A largely helical protein surface offers an antibody little to reach into. On this histidine kinase, the site mixes exposed nonpolar side chains with small polar residues and charges of both signs. A binder has to cover the greasy parts while repaying the cost of stripping water from the polar ones.

The target sequence: MLSDNVNATPLPHHNRMIFMTSPARDSADTTDDRLRRHIHDIRGHLSPAMLRADSLALSRDERTRQAARDILAALDAATGELSAMRQLLAARKS

The starting antibody Fv: VH: EVQLQESGPGLVKPGGSLSLSCAASGFTFSNAIMSWVRQTPERGLEWVAYISDGGSVAYAPSTVKGRFTVSRDNAKNTLYLQMNSLTSEDTAVYYCAAYVFRGGSISFYWGQGTLVTVSS VL: DIQMTQSPASLSASVGDRVTITCRASENIRHRLAWYQQKPGKSPKLLVYNAIKSPEGVPSRFSGSGSGTDFSLTISSLQPEDFATYYCQHAYLSNPTFGSGTKLEIK

Modelled complex:
Amino acid sequence: MLSDNVNATPLPHHNRMIFMTSPARDSADTTDDRLRRHIHDIRGHLSPAMLRADSLALSRDERTRQAARDILAALDAATGELSAMRQLLAARKS
Amino acid sequence: EVQLQESGPGLVKPGGSLSLSCAASGFTFSNAIMSWVRQTPERGLEWVAYISDGGSVAYAPSTVKGRFTVSRDNAKNTLYLQMNSLTSEDTAVYYCAAYVFRGGSISFYWGQGTLVTVSS
Amino acid sequence: DIQMTQSPASLSASVGDRVTITCRASENIRHRLAWYQQKPGKSPKLLVYNAIKSPEGVPSRFSGSGSGTDFSLTISSLQPEDFATYYCQHAYLSNPTFGSGTKLEIK
Repeated sequence: MLSDNVNATPLPHHNRMIFMTSPARDSADTTDDRLRRHIHDIRGHLSPAMLRADSLALSRDERTRQAARDILAALDAATGELSAMRQLLAARKS
Repeated sequence: EVQLQESGPGLVKPGGSLSLSCAASGFTFSNAIMSWVRQTPERGLEWVAYISDGGSVAYAPSTVKGRFTVSRDNAKNTLYLQMNSLTSEDTAVYYCAAYVFRGGSISFYWGQGTLVTVSS
Repeated sequence: DIQMTQSPASLSASVGDRVTITCRASENIRHRLAWYQQKPGKSPKLLVYNAIKSPEGVPSRFSGSGSGTDFSLTISSLQPEDFATYYCQHAYLSNPTFGSGTKLEIK
């Protein structure tokens, strides 16, 4: 919750409300943090492939250069989808 | 543990030549992309060259490419830089660098650098 | 050649501060940007690649952001050991170029 919640503390059971865990650890927040981590990790996994394809794009063989460019285009598209997912998660966090 | 160790410092006169080497250990050298980068206080970091695992090369601006040659020996885990027709503008710390691929990720490693001085 | 413009050239901040360093590419480089930290007398150390990815062992207070032409490195809570010069790099292998650096000084 963005605002402090003072509304949920039942007086008869102070000990139960003394579960002083942060309210920011609810299930939805944990899930969004896991998704952010997966996006970050997938971007990391794509990076070596991009670097390998960059090196192949310098080959003297035109077939190899063209294959490398096709791979790079696919990797750029995948990175774009991950960026879109990250934006959706940012819009959920207000 | 990854280690990159450049050859010791060099002093050479203008117009001369110098060969640098970089001994590598702690990773599969034949799979790595290798690079030379140099640094001066005035110009900062300047990329010099790289060489792919397959031996494809790229050089910085034509002036450097025309005078410098990068090569690798995968059997000796060693990267080389041959520098010819040196001028005072080539005085710099030269770094060996490695792009190391590890199970779906990449790490970058740099040597400690070696000083090349081109002076009368 | 793609030029990488860093700002500020130098920055002073206190321990615990949040600092942001920026890097602008002269043309669209998509996500192909790296950030390095260099301490005096030492070689550069990679902090971020592919604009946002931190290698294993990089403290979580370092984060990269941006795409296209505008990129940032943020240190969320500055520590004494973060005193260094920071460089961005356009990370295409065929023509990598570095920014001029940002010197971060701790008050």

Residues are numbered sequentially along each chain, not by an antibody numbering scheme. All structures and binding outcomes here come from computation, and none from experiment.

In the starting model, heavy-chain I33, Y99, F101 and I106 gather around target L51, and heavy-chain D53 pairs with target R52. Light-chain CDR-L2 lies along target H40 to S47, while light-chain R30 and R32 meet target D76 and D54. Each variant is compared with the parent sequence, the best design up to that point.

Heavy-chain I33->W with I106->Y is predicted to destabilize the complex severely. In the parent both isoleucines rest on target L51, and I106 also on P48, but the variant cannot be placed with confidence. Two larger rings may overcrowd this patch, though neither can be blamed alone. The parent is kept.

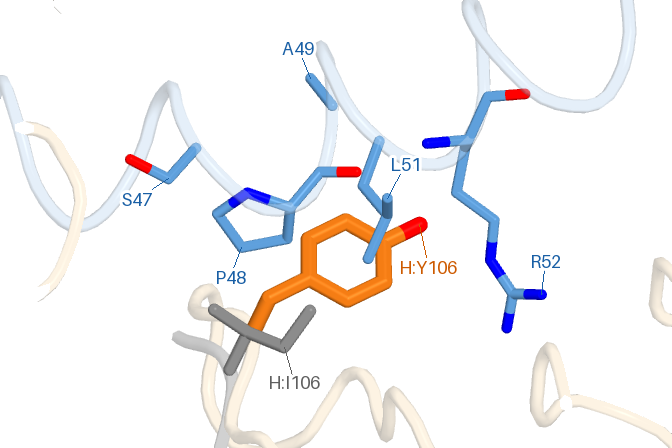
Heavy-chain I106->Y, with the variant overlaid on the earlier pose near target S47, P48 and L51, showing the old side chain in gray, the new in orange and target residues in blue. In every panel, a dashed line is a polar contact in that particular model; some don't hold up in repeat predictions, and the text doesn't count them.

With light-chain K53->L, predicted affinity is much higher. The lysine lies against target H40 and G44 and forms a salt bridge with D41. Leucine gives up that bridge but adds packing against R43. An exposed ion pair often earns little in water, and covering the flat helix face around a glycine is probably worth more, even though hydrogen bonds to target H45 and R43 lapse elsewhere. This variant becomes the parent.

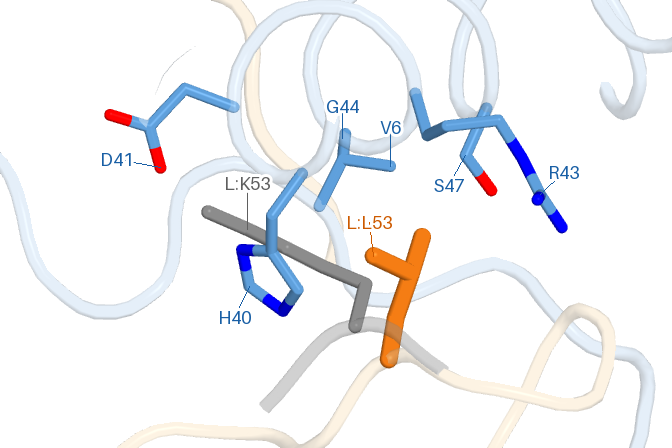
Light-chain K53->L beside target H40, D41, R43 and G44.

Light-chain R32->M, E56->M and S94->R together lower predicted affinity. R32 bridges target D54 and D76, whereas methionine only grazes M50. The new R94 pairs with D54 and packs against A57 and L58, and position 56 stays out of steady contact. The pose moves, and the relocated charge may be a poor substitute for one that serves both aspartates. The changes are dropped.

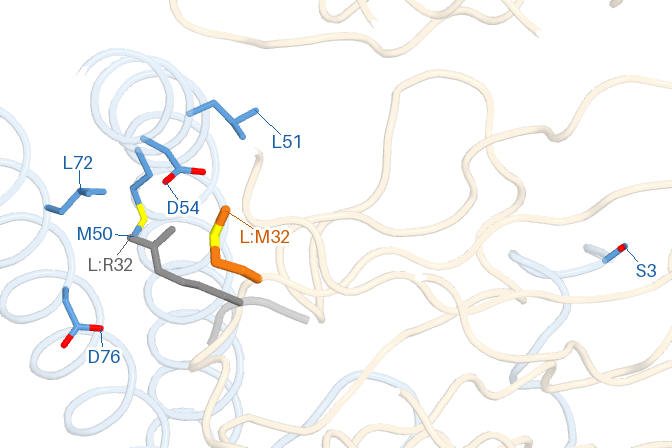
Light-chain R32->M near target M50, D54 and D76.

Heavy-chain Y50->L, D53->E and S56->F leave predicted affinity about the same. E53 keeps the bridge to target R52 and adds a hydrogen bond to S55. F56 extends from target L58 to S59, and L50 just brushes L58. The pose shifts and light-chain H31 loses its hydrogen bond to target S83, so gains and losses may cancel. The parent stands.

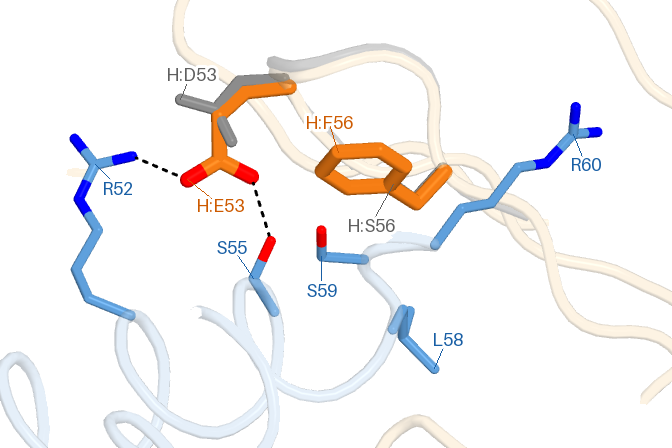
Heavy-chain S56->F and D53->E near target R52, S55, L58 and S59.

For light-chain H31->F, L53->P and P55->L, the predicted effect is essentially neutral. Phenylalanine trades the histidine's contact with target R43 and hydrogen bond to S83 for packing along T79, G80 and S83. P53 retains only target H40, and position 55 has no steady partner. In the shifted pose, light-chain Y49 reaches target L51, which may offset the losses. None of these changes is retained.

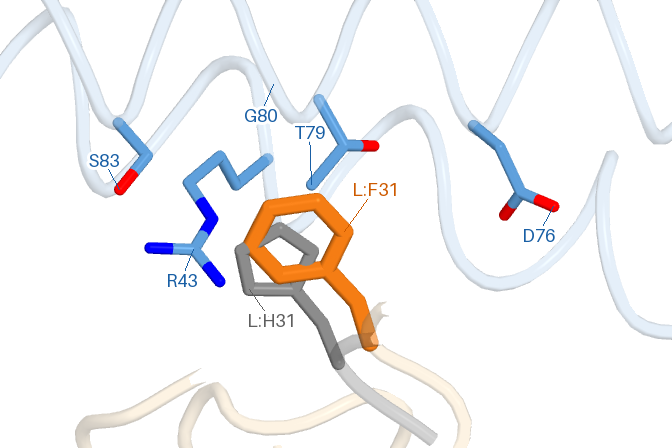
Light-chain H31->F near target R43, T79, G80 and S83.

Heavy-chain I106->Y with light-chain R30->K is predicted to stabilize the complex. Tyrosine preserves the packing on target S47, P48 and L51 and adds a hydrogen bond to S47, while K30 keeps the bridge to target D76. The pose adjusts, costing the bond from light-chain H31 to target S83. A ring with a polar tip suits this mixed patch and is the likelier contributor, although it is not isolated. The result also casts suspicion on heavy-chain W33 in the first variant. Both changes carry forward.

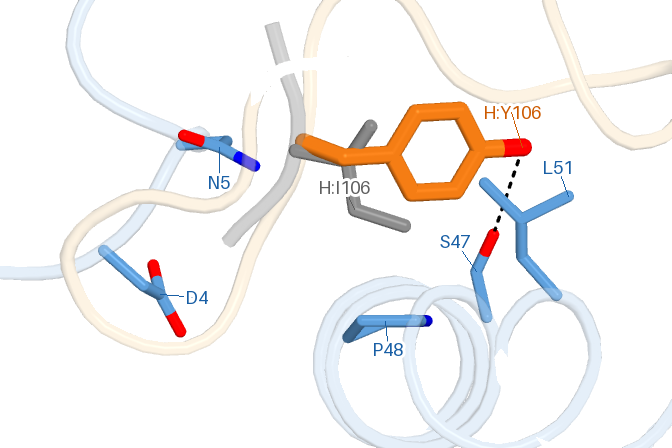
Heavy-chain I106->Y against target S47, P48 and L51.

Light-chain P96->T gives higher predicted affinity. Neither residue steadily touches the target. Elsewhere, light-chain N50 replaces Y49 against target S47, R32 loses its bridge to target D76, and L93 loses a backbone hydrogen bond to target D54. These contacts do not explain the gain, which may arise from releasing proline's constraint on CDR-L3. T96 joins the parent.

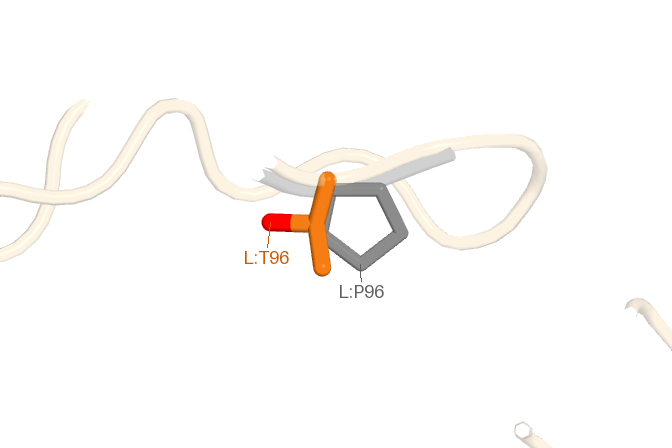
Light-chain P96->T, with no target residue close enough to draw.

Heavy-chain S56->I is predicted to destabilize the complex. Serine touches target L58, and isoleucine spreads across L56, L58 and S59. Heavy-chain Y50 gains packing, but heavy-chain A58 leaves target L58, and light-chain N50 and L53 lose contact with target S47 and G44, respectively. A side chain branched so near the backbone may disturb the wider fit. Serine stays.

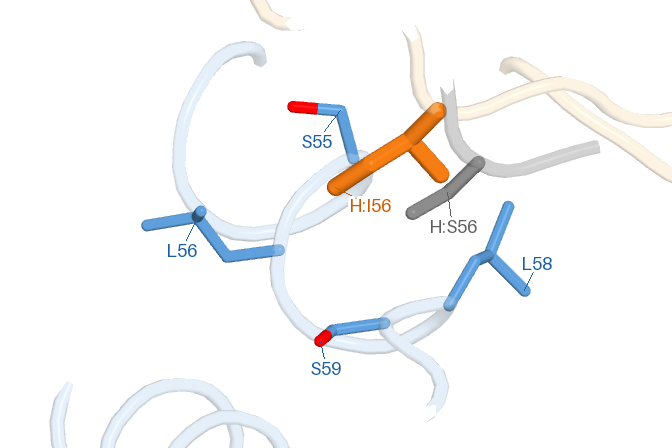
Heavy-chain S56->I near target L56, L58 and S59.

Predicted affinity falls sharply with heavy-chain S105->K and light-chain I52->V and L93->R. V52 still meets target R43, while K105 loses the serine's faint contact with P48. L93 packs against target L51, D54 and S55, but arginine finds no steady partner there. As the pose shifts, heavy-chain F101 also leaves target L51 and R52. Uncovering this nonpolar center is a plausible cause, and the parent is unchanged.

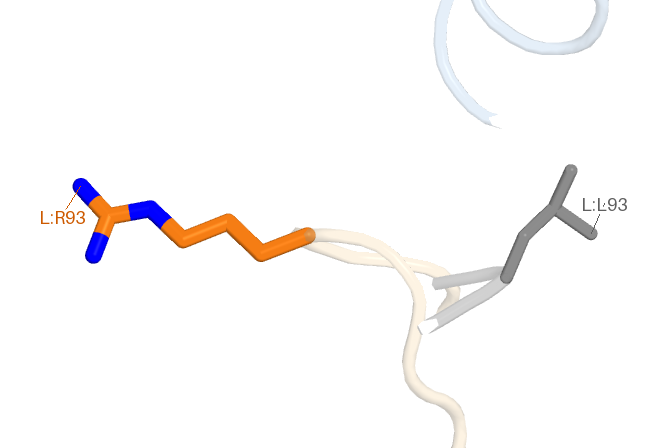
Light-chain L93->R, with the old binder overlaid on the new pose and no target residue near enough to draw.

Heavy-chain S56->N makes no appreciable difference to predicted affinity. Asparagine keeps the contact with target L58 and reaches S59, without the rearrangements seen for isoleucine. Extra contact at this edge apparently buys little by itself, so the parent remains.

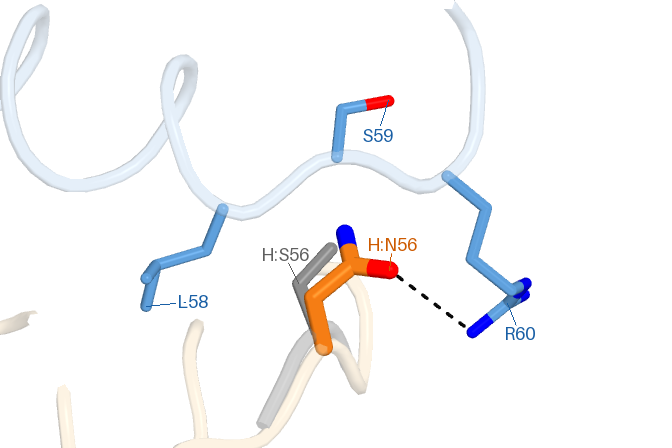
Heavy-chain S56->N beside target L58 and S59.

Combining heavy-chain F101->M with light-chain L53->Y and L93->N is predicted to destabilize the complex greatly. Y53 keeps the leucine's packing and adds hydrogen bonds to target R43 and the H40 backbone. However, M101 holds only target P48, releasing L51 and R52, and N93 has no steady contact. Heavy-chain Y106 loses packing too. New bonds at the rim seem unable to pay for a loosened center, and the variant is set aside.

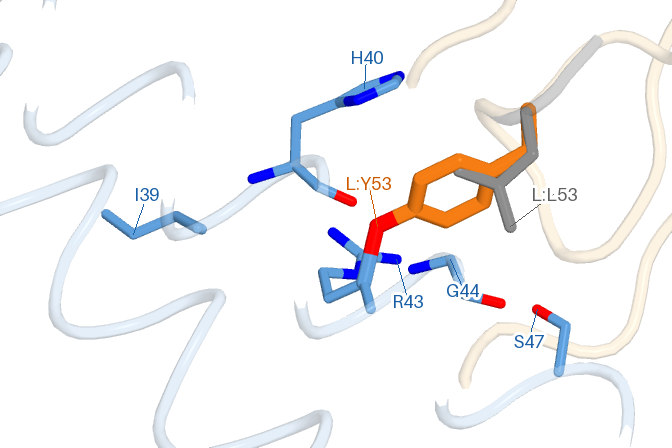
Light-chain L53->Y near target H40, R43 and G44.

Heavy-chain Y99->W with light-chain H31->Q and L93->I yields much lower predicted affinity. W99 still rests on target L51, and Q31 exchanges target R43 for M50 while keeping T79. I93 holds target D54 and S55 but trades L51 for L58. Such modest differences do not clearly account for so large a loss, though shape around target L51 may matter. The parent is retained.

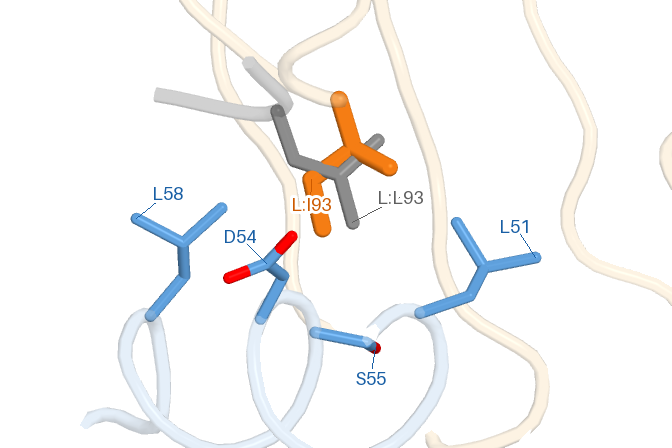
Light-chain L93->I near target L51, D54, S55 and L58.

Light-chain R32->K and N50->H are predicted to be strongly destabilizing. Lysine keeps the bridge to target D54. H50 keeps the backbone hydrogen bond to target R43 and the packing on S47, and adds M50. Although light-chain L53 slips off target G44, the contacts leave the size of the penalty unexplained. Neither change is adopted.

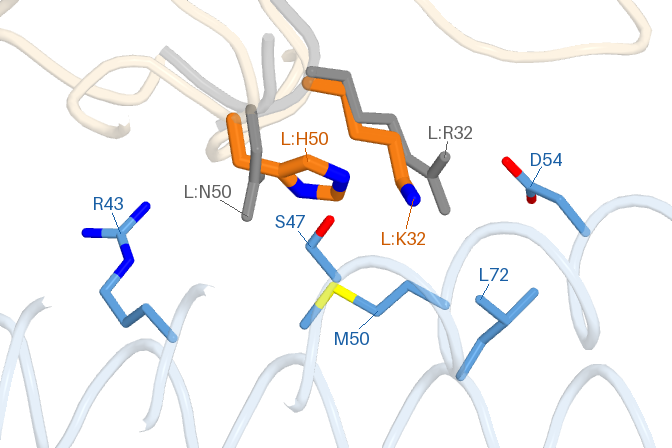
Light-chain N50->H and R32->K near target R43, S47, M50 and D54.

With heavy-chain F101->N and light-chain K30->N and Y49->L, predicted affinity is far lower. The small, polar N101 merely grazes target P48, where the ring covers P48, L51 and R52. N30 reduces the salt bridge with target D76 to a hydrogen bond, and position 49 remains marginal. Lost packing and lost charge pairing could both contribute. The parent stands.

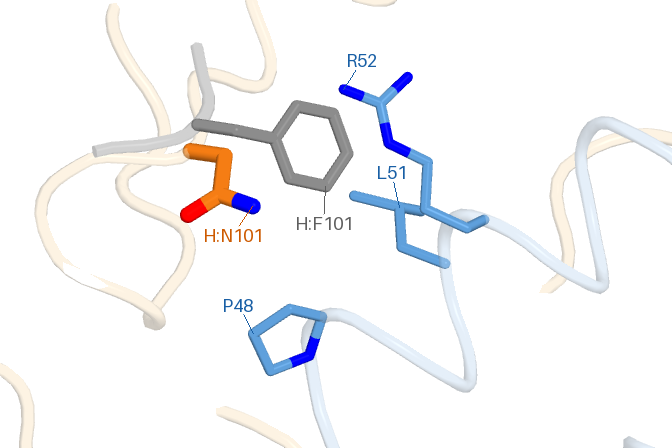
Heavy-chain F101->N near target P48, L51 and R52.

Heavy-chain Y106->D with light-chain S94->I is predicted to destabilize the complex markedly. Aspartate keeps only target P48, giving up L51 and both the packing and the hydrogen bond at S47. I94 packs more firmly against target L58, and the pose moves. A short carboxylate is probably a poor cover for a largely nonpolar patch. The changes are discarded.

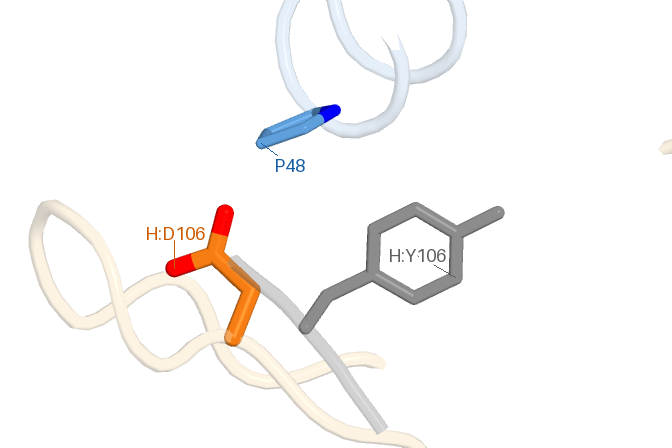
Heavy-chain Y106->D near target P48, with the old binder overlaid on the new pose.

Heavy-chain F101->Y lowers predicted affinity steeply. Only a hydroxyl is added, yet the ring loses steady contact with target P48, L51 and R52. The pose shifts, and heavy-chain Y106 gains a hydrogen bond to target R52 but stops packing on S47. Together with the methionine and asparagine variants, this suggests a spot closely matched to a plain phenyl ring. F101 stays.

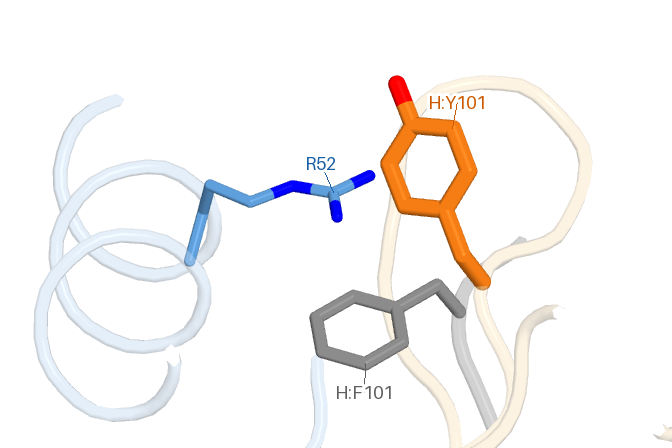
Heavy-chain F101->Y near target R52, with the old binder overlaid on the new pose.

Predicted affinity is higher with heavy-chain D53->E and S56->N plus light-chain Y92->R. The longer E53 bridges target R52 and also bonds to S55, N56 adds target S59, and R92 just reaches target D54, where tyrosine has no steady contact. Light-chain R32 switches its bridge from target D54 to D76, and L93 regains its backbone bond to D54. N56 is neutral alone, so E53, R92 or the combination is the likelier source. This variant becomes the parent.

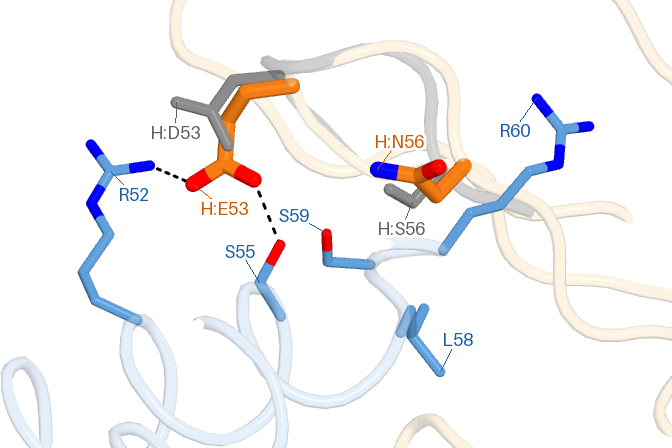
Heavy-chain S56->N and D53->E near target R52, S55, L58 and S59.

Heavy-chain E53->D with light-chain L53->P is predicted to destabilize the complex. Aspartate keeps target R52 but loses S55. Proline gives up target R43 and G44 and scarcely meets H40, while heavy-chain Y106 loses its hydrogen bond to target S47. Both shorter side chains seem to cost contact, but each also occurs in an earlier comparison with a neutral result, so context matters. The parent is kept.

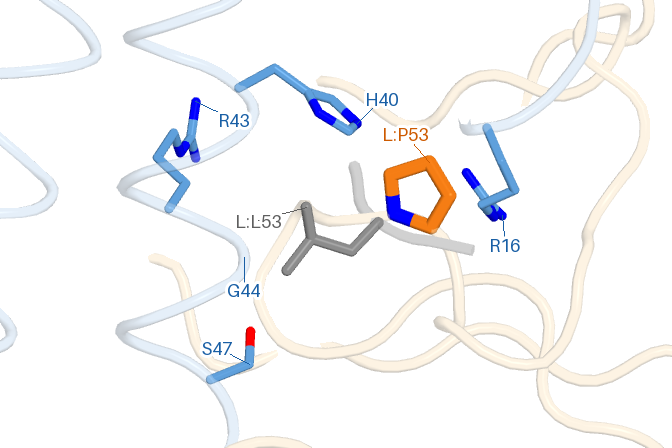
Light-chain L53->P near target H40, R43 and G44.

The best design overall carries heavy-chain D53->E, S56->N and I106->Y, and light-chain R30->K, K53->L, Y92->R and P96->T. Its interface is modelled with confidence, and its predicted affinity is much higher than that of the starting antibody.

Its sequence: VH: EVQLQESGPGLVKPGGSLSLSCAASGFTFSNAIMSWVRQTPERGLEWVAYISEGGNVAYAPSTVKGRFTVSRDNAKNTLYLQMNSLTSEDTAVYYCAAYVFRGGSYSFYWGQGTLVTVSS VL: DIQMTQSPASLSASVGDRVTITCRASENIKHRLAWYQQKPGKSPKLLVYNAILSPEGVPSRFSGSGSGTDFSLTISSLQPEDFATYYCQHARLSNTTFGSGTKLEIK

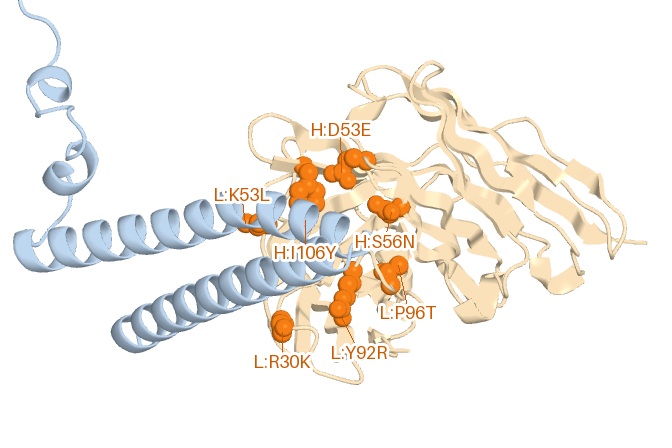
The whole final complex, with the target pale blue, the binder pale orange and side chains that differ from the start as orange spheres.

The predictions favor close nonpolar cover over target P48 and L51, supplied by heavy-chain I33, Y99, F101 and Y106 and light-chain L93. Phenylalanine at heavy-chain 101 is the clearest requirement, while tyrosine at heavy-chain 106 can also bond to target S47. Leucine at light-chain 93 appears preferred, although its replacements all come with other changes. Over target H40, R43 and G44, leucine at light-chain 53 is favored over a salt-bridging lysine.

Around this center, the favored design places glutamate at heavy-chain 53 for target R52 and S55, and positive side chains at light-chain 30 and 32 for target D76. It keeps asparagine at light-chain 50, and prefers threonine to proline at light-chain 96. The predictions argue against isoleucine at heavy-chain 56 and even an added hydroxyl at heavy-chain 101. More tentatively, they disfavor tryptophan or charged side chains against target L51, and any new contact at the rim that comes at the expense of the central packing.